# Reshaping a minibinder against D,D-heptose 1,7-bisphosphate phosphatase

We start with a 71-residue minibinder that lays two helices across its target, D,D-heptose 1,7-bisphosphate phosphatase from Verrucomicrobiota.

Here is the target: MNAFRKALFLDRDGTLIRDAHYLKDPEKVEIIKKIGKSLLKVKSIGYLLFLHTNQSGIARGYYDLSDVHACNERMMRDFGWPINFFTEICIAPESPDEIEVYRKPSPKFEFEMISKYGLNESKCWVVGDKWSDSETGLKAGMRGALVRTGKPIDRELEALAKKRKVPIYKDLREFLESEIIVND

And here is the starting design: MKKLKKILLKILQADLNIAYAIYRFAKKKIDELAEKEGGESEELKKAREKLRKAFQRVMQIYKKIDEILSQ

Predicted starting complex, target first:
Amino acid sequence: MNAFRKALFLDRDGTLIRDAHYLKDPEKVEIIKKIGKSLLKVKSIGYLLFLHTNQSGIARGYYDLSDVHACNERMMRDFGWPINFFTEICIAPESPDEIEVYRKPSPKFEFEMISKYGLNESKCWVVGDKWSDSETGLKAGMRGALVRTGKPIDRELEALAKKRKVPIYKDLREFLESEIIVND
Amino acid sequence: MKKLKKILLKILQADLNIAYAIYRFAKKKIDELAEKEGGESEELKKAREKLRKAFQRVMQIYKKIDEILSQ
């Protein structure tokens, strides 16, 4: 397998936008500021960008795929990103009570992208606010990073992250500047 | 979902977890060997083959899960 490309797999809620309870209305999208230009730079230095978002509201019947697309489009508009900013987007519709096909921590999407785009797992990251994000990355042979902009990170999770060598950052910008955009 | 179907999916999930661990271990071994040796060794070839087989096993299990869920 000729695998040389680098990628970031980004969570949406609590990482790119403020976490909200079963977000359906694109007017309620609140982007996390000061990361838009940083991600454009990351893309310019050769990283493929992927979105992997758990959207259990679909399986629960609270909203549908078109609602998720509308919120994603609003997010991208508010960041000023082009329509093709993400190489691919995975919207995982399963509830927590269902088998995890695409729902994180299932790494199915990540494995598919490794094969499709020739990714070097060791140079790829899965970044989000929950352990399920880091676990997804670790299962796929990638690296994981946690951000504090979503669900709280308690002492137990901090200890687990340290044990598994998963760094924790204040927000996505700090991650990008520390791990991706270094000494340029 | 029938009781048997639920049991089969749980077994497949356990198989997935084993396959992920094998994949992760093989990848770690490849990275260590590539950094240390810099060239192709028999041990590196074995680790790459184990990675390939683990990848194929992961995808095979997902295919089975999809078949069960789709009927």
């Amino acid at each position: 397998m000729n695998a040389f490309r680098k990628a970031l797999f980004l969570d949406r809620d609590g990482t790119l936008i403020r976490d909200a309870h079963y977000l359906k209305d694109p007017e309620k999208v609140e982007i996390i500021k000061k990361i838009g230009k940083s991600l454009l730079k990351v893309k310019s230095i050769g990283y493929l960008l992927f979105l992997h978002t758990n959207q259990s509201g679909i399986a629960r019947g609270y909203y549908d795929l078109s609602d998720v697309h509308a919120c994603n489009e609003r997010m991208m508009r508010d960041f000023g990103w082009p329509i093709n900013f993400f190489t691919e987007i995975c919207i995982a519709p399963e509830s927590p009570d269902e088998i995890e096909v695409y729902r994180k921590p299932s790494p199915k999407f990540e494995f598919e992208m490794i094969s499709k785009y020739g990714l070097n797992e060791s140079k790829c990251w899965v970044v989000g606010d929950k352990w399920s994000d880091s676990e997804t990355g670790l299962k796929a042979g990638m690296r994981g990073a946690l951000v504090r902009t979503g669900k709280p990170i308690d002492r137990e999770l901090e200890a687990l992250a340290k044990k598994r060598k998963v760094p924790i950052y204040k927000d996505l910008r700090e991650f990008l500047e520390s791990e991706i955009i270094v000494n340029d | 979902m029938k009781k048997l179907k639920k049991i089969l999916l749980k077994i497949l999930q356990a198989d997935l977890n084993i396959a992920y661990a094998i994949y992760r271990f093989a990848k770690k071994k490849i990275d260590e060997l590539a950094e240390k040796e810099g060239g192709e060794s028999e041990e590196l070839k074995k680790a790459r083959e184990k990675l390939r087989k683990a990848f194929q096993r992961v995808m095979q299990i997902y295919k089975k899960i999809d078949e069960i869920l789709s009927q």

Binder residues Tyr20 and Tyr23 on the first helix, with Phe55 and Val58 on the second, gather around the target's Phe111. To one side, the first helix makes polar contacts with the target loop from Asn120 to Ser122. To the other, the second helix reaches the target's Lys108 and Ile99.

Nothing here is measured: every structure and every effect on binding is a computational prediction. We compare each design with the best so far, called the reference, beginning with the starting design.

## 1. F55T

The binder's Phe55 rests against the target's Phe111 and Ser115. Threonine in its place is predicted to be severely damaging, and the binder can no longer be placed reliably. A short, branched side chain probably cannot cover the surface that the ring does. Phe55 stays.

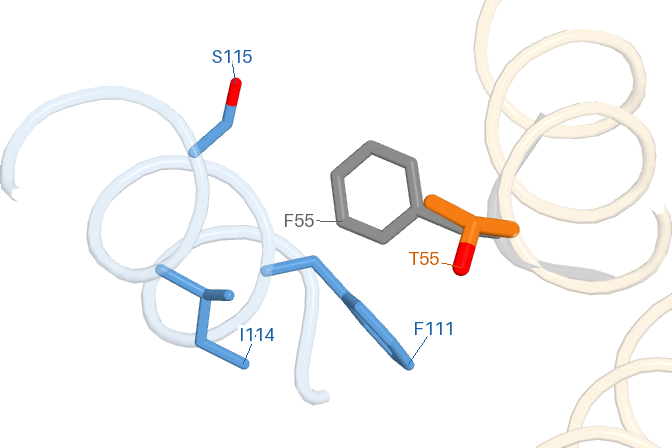
F55T laid onto the reference pose, with the old side chain gray, the new one orange, and target residues Phe111, Ile114 and Ser115 blue. Each close-up shows one of several predicted models, with close polar atoms joined by dashes; only those that persist from model to model count as bonds in the text.

## 2. Y20W

Over on the first helix, Tyr20 touches the target's Pro107, Phe111 and Lys139. What happens with tryptophan? The replacement is predicted to be very damaging, so we discard it. There is no trustworthy pose to inspect, but the double ring may be too bulky for this spot.

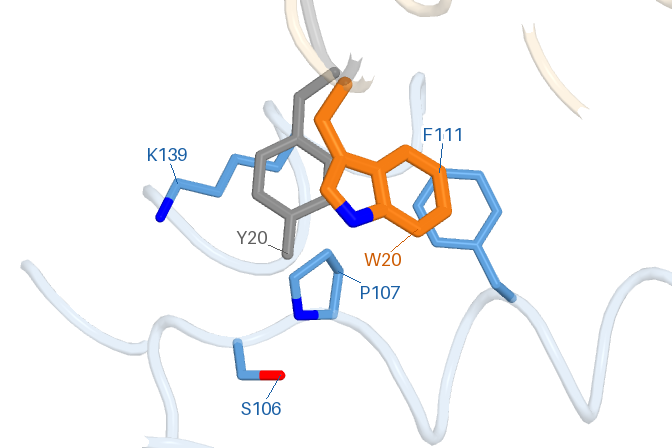
Y20W superimposed on the reference pose, beside target residues Ser106, Pro107, Phe111 and Lys139.

## 3. Y62R/L69Q

Two second-helix residues change together. Tyr62, which hydrogen-bonds to the target's Ser106 and leans on Lys108, becomes arginine, while Leu69, which touches the target's Ile99, becomes glutamine. The pair is predicted to be highly damaging and is dropped. No dependable complex emerges. Arginine may repel Lys108, and glutamine may give up a hydrophobic contact, but we cannot separate their effects.

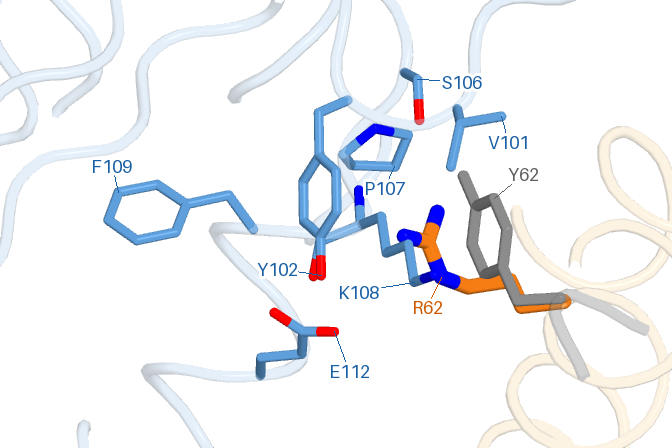
Y62R overlaid on the reference pose, with target residues including Ser106, Pro107 and Lys108.

## 4. K27Y/D31H

On the first helix, Lys27 hydrogen-bonds to the target's Asn120 and forms a salt bridge with Glu121, while Asp31 hydrogen-bonds to the target's Ser122. Changing them to tyrosine and histidine is predicted to be strongly damaging, and the reference stands. The binder's placement becomes uncertain. Perhaps rings fit this polar loop poorly, though either replacement could be responsible.

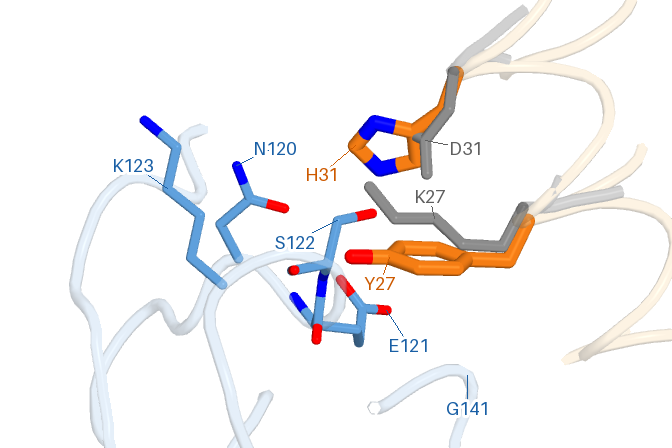
K27Y/D31H laid onto the reference pose, near target residues Asn120, Glu121 and Ser122.

## 5. Y20M

We return to the binder's Tyr20, against the target's Pro107, Phe111 and Lys139, and this time it becomes methionine. This is predicted to be advantageous, giving us a new reference.

Met20 keeps contact with Pro107 and Phe111. Elsewhere, the binder's Tyr23 gains a hydrogen bond to the backbone of the target's Ala140, and the binder's Phe55 and Met59 reach the target's Ile114 and Phe111, respectively. In exchange, Tyr23 stops resting on the target's Glu121, and the binder's Lys27 loses its bond to Asn120 and its salt bridge. A slim, flexible hydrophobic chain may let the helices settle better around Phe111.

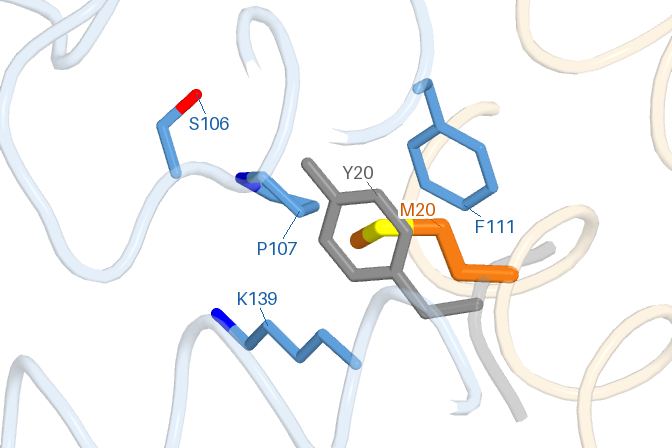
Y20M with target residues Ser106, Pro107, Phe111 and Lys139.

## 6. K27R

The binder's Lys27 now lies against the target's Glu121 and hydrogen-bonds to Ser122. Arginine here is predicted to be tolerated, with essentially no net change, so lysine remains. Arg27 touches both target residues and forms a salt bridge with Glu121. Meanwhile, the binder's Tyr23 leans on Glu121 again but loses its bond to the target's Ala140. The gains and losses may simply cancel.

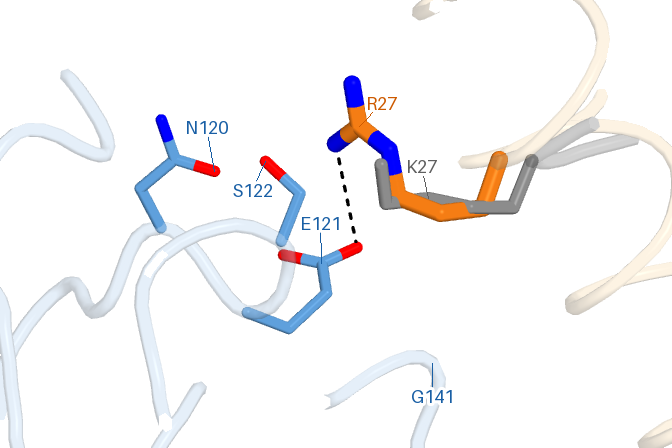
K27R with target residues Asn120, Glu121, Ser122 and Gly141.

## 7. Y62F

In the reference, the binder's Tyr62 rests on the target's Lys108 and hydrogen-bonds to its backbone. Phenylalanine removes only the hydroxyl. The replacement is predicted to be advantageous, and we carry it forward.

Phe62 contacts the target's Pro107, Lys108 and Phe111, although the binder's Tyr23 and Lys27 lose their hydrogen bonds to the target's Ala140 and Ser122. A plain ring plausibly suits the nonpolar surface of the proline and the lysine's carbon chain.

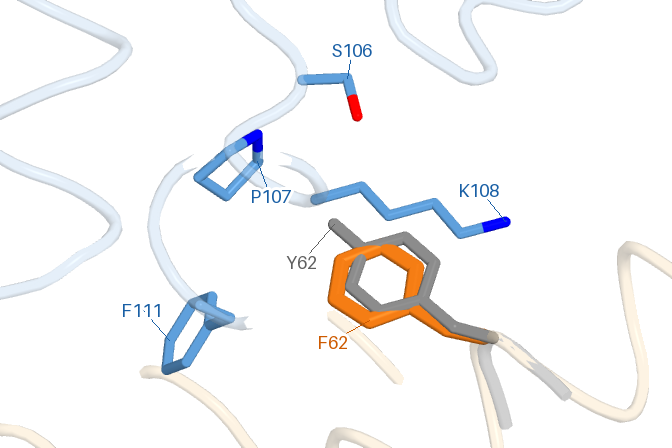
Y62F with target residues Ser106, Pro107, Lys108 and Phe111.

## 8. F55I

The binder's Phe55, now touching the target's Phe111, Ile114 and Ser115, becomes isoleucine. This design is predicted to be severely damaging, with no credible bound arrangement, and we set it aside. Hydrophobicity alone seems insufficient. Like threonine, isoleucine branches next to the backbone and lacks a flat face.

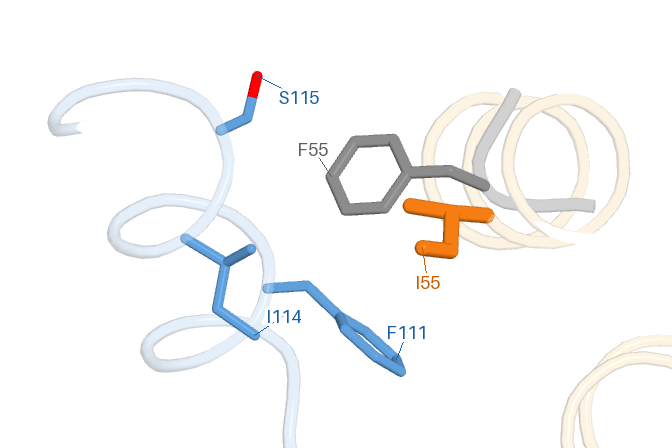
F55I with target residues Phe111, Ile114 and Ser115.

## 9. M20K

In the current reference, the binder's Met20 meets the target's Pro107, Phe111 and Lys139. Lysine is similarly long and flexible, with a positive tip. It is predicted to be very damaging, so Met20 stays. Without a reliable pose we can only infer the reason: the charge would sit against nonpolar surface and close to the positive Lys139.

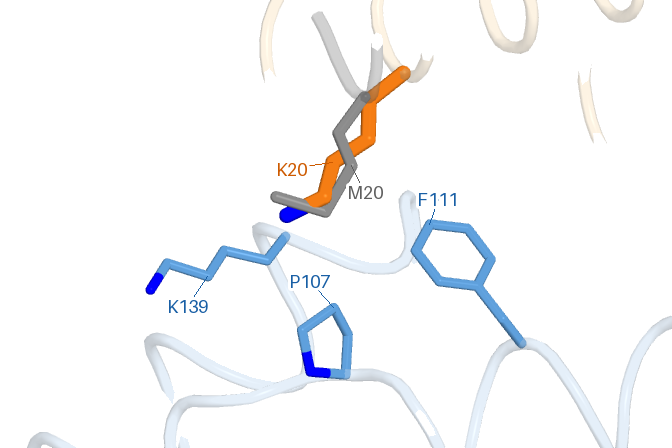
M20K with target residues Pro107, Phe111 and Lys139.

## 10. F55H

Next, histidine replaces the binder's Phe55 against the target's Phe111, Ile114 and Ser115. It is predicted to be advantageous and joins the reference.

His55 stays against Phe111 and hydrogen-bonds to its backbone. The contacts with Ile114 and Ser115 go, as does the contact between the binder's Phe62 and Phe111. The likely benefit is that histidine keeps a flat ring, which threonine and isoleucine lack, while adding a polar anchor.

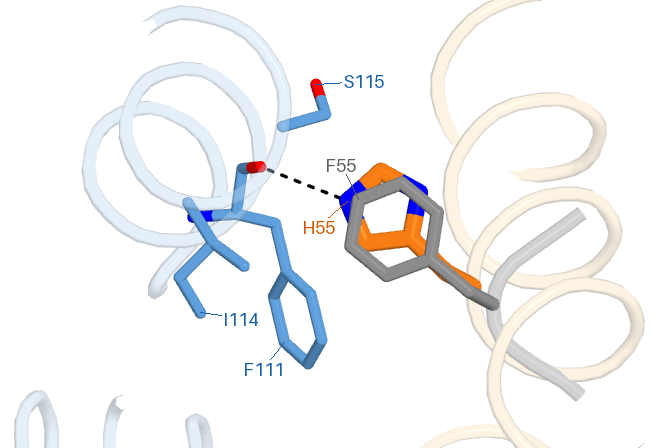
F55H with target residues Phe111, Ile114 and Ser115.

## 11. D31L

Back on the first helix, Asp31 hydrogen-bonds to the target's Ser122. Leucine, similar in shape but nonpolar, is predicted to be highly damaging, and we keep aspartate.

Leu31 only grazes Ser122. The binder's Arg24 also loses its hydrogen bond to the backbone of the target's Lys139 and its contact with Gly141, although the binder's Lys27 regains its salt bridge with Glu121. Asp31 may help hold this whole stretch of helix in position.

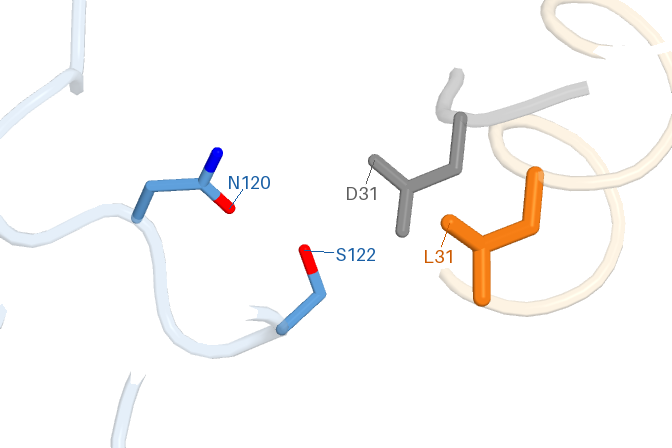
D31L with target residues Asn120 and Ser122.

## 12. Y23N

The binder's Tyr23 spans the target's Phe111 and Glu121, hydrogen-bonding to the latter. Shortening it to asparagine is predicted to be damaging, so the reference is unchanged. Asn23 still touches Phe111 but loses Glu121, and the binder's Arg24 loses its bond to the target's Lys139 backbone. Asparagine appears too short to link the hydrophobic patch with the polar loop.

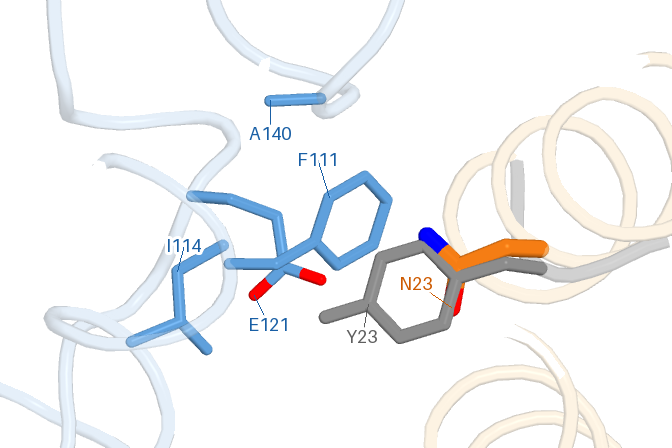
Y23N with target residues Phe111, Ile114, Glu121 and Ala140.

## 13. M59W/D66F

On the second helix, Met59 touches the target's Phe111, and Asp66 forms a salt bridge with the target's Lys108. They become tryptophan and phenylalanine. Together these are predicted to be strongly damaging, and neither is kept. The complex has no convincing pose. Crowding near Phe111, loss of the charge pair, or both could explain it.

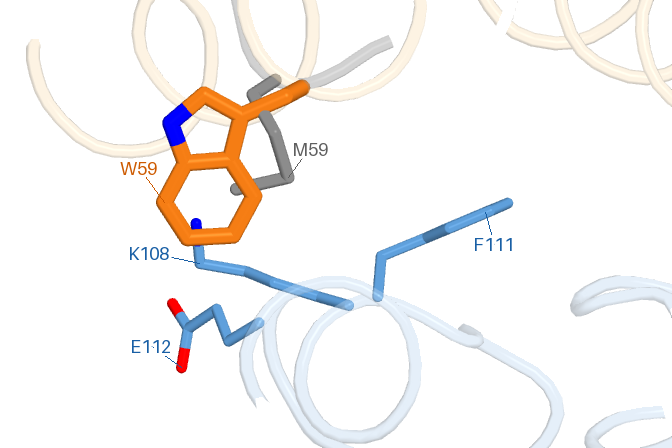
M59W with target residues Lys108, Phe111 and Glu112.

## 14. F62N

The binder's Phe62 lies against the target's Pro107 and Lys108. How does asparagine fare? It is predicted to be severely damaging, leaving the binder without a well-defined position, so phenylalanine stays. A small polar amide probably cannot stand in for the ring's broad nonpolar surface.

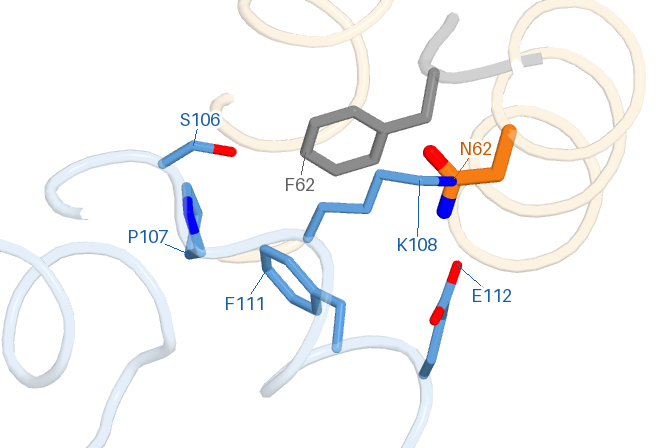
F62N with target residues including Pro107, Lys108 and Phe111.

## 15. R48Q/D66E

Arg48, on the second helix, has no consistent contact with the target and becomes glutamine. The binder's Asp66, paired with the target's Lys108, becomes glutamate. The combination is predicted to be advantageous, and both replacements are kept.

Gln48 likewise makes no lasting contact. Glu66 preserves the salt bridge and also reaches the target's Val101, while the binder's Met59 leaves Phe111. Glutamate's extra length is a plausible explanation, but neither replacement is tested alone, so we cannot assign the credit.

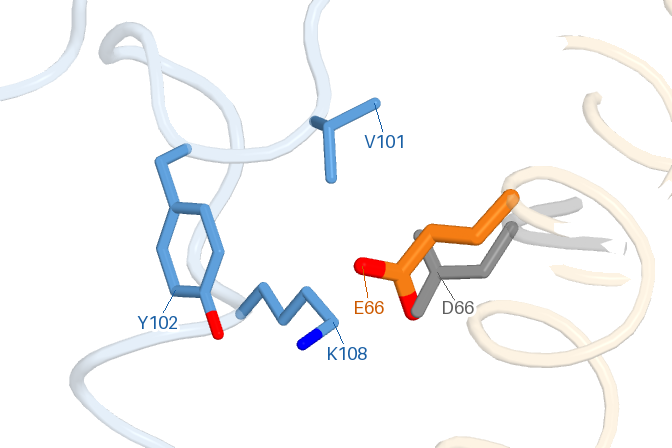
D66E with target residues Val101, Tyr102 and Lys108.

## What this target wants from a binder

The best design overall carries Y20M/R48Q/H55 in place of Phe55, together with Y62F/D66E. It is predicted to be far better than the start, and its interface is modelled with confidence.

Here is its sequence: MKKLKKILLKILQADLNIAMAIYRFAKKKIDELAEKEGGESEELKKAQEKLRKAHQRVMQIFKKIEEILSQ

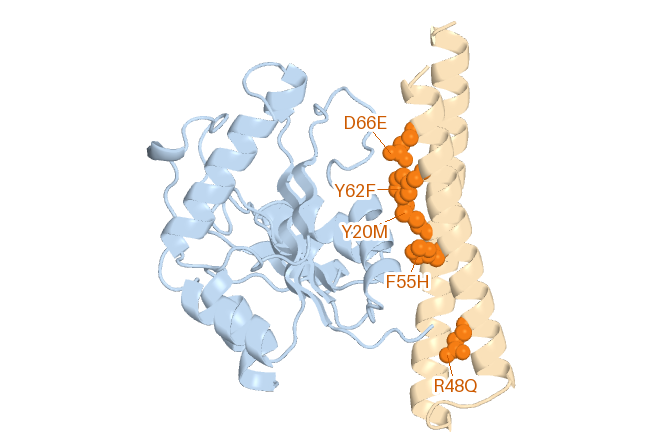
The whole final complex, with the target pale blue, the binder pale orange, and side chains that differ from the start as orange spheres.

The predictions favor a binder that surrounds the target's Phe111. That means a flexible, uncharged methionine at binder position 20, a tyrosine at 23 that also reaches the target's Glu121, and a flat ring at 55, preferably histidine with its hydrogen bond to the target backbone.

Beside the target's Lys108, they favor phenylalanine at binder position 62 and are consistent with an acidic residue at 66. At the polar loop, they favor aspartate at binder position 31 and accept lysine or arginine at 27. The binder's Leu9 and Leu69 touch the target's Ile99, its Val58 touches Phe111, and its Arg24 bonds to the Lys139 backbone, though none of these is varied alone.

The predictions argue against tryptophan or lysine at 20, threonine or isoleucine at 55, asparagine at 23 or 62, and leucine at 31. They also disfavor Y62R/L69Q, K27Y/D31H and M59W/D66F, which we can judge only as pairs.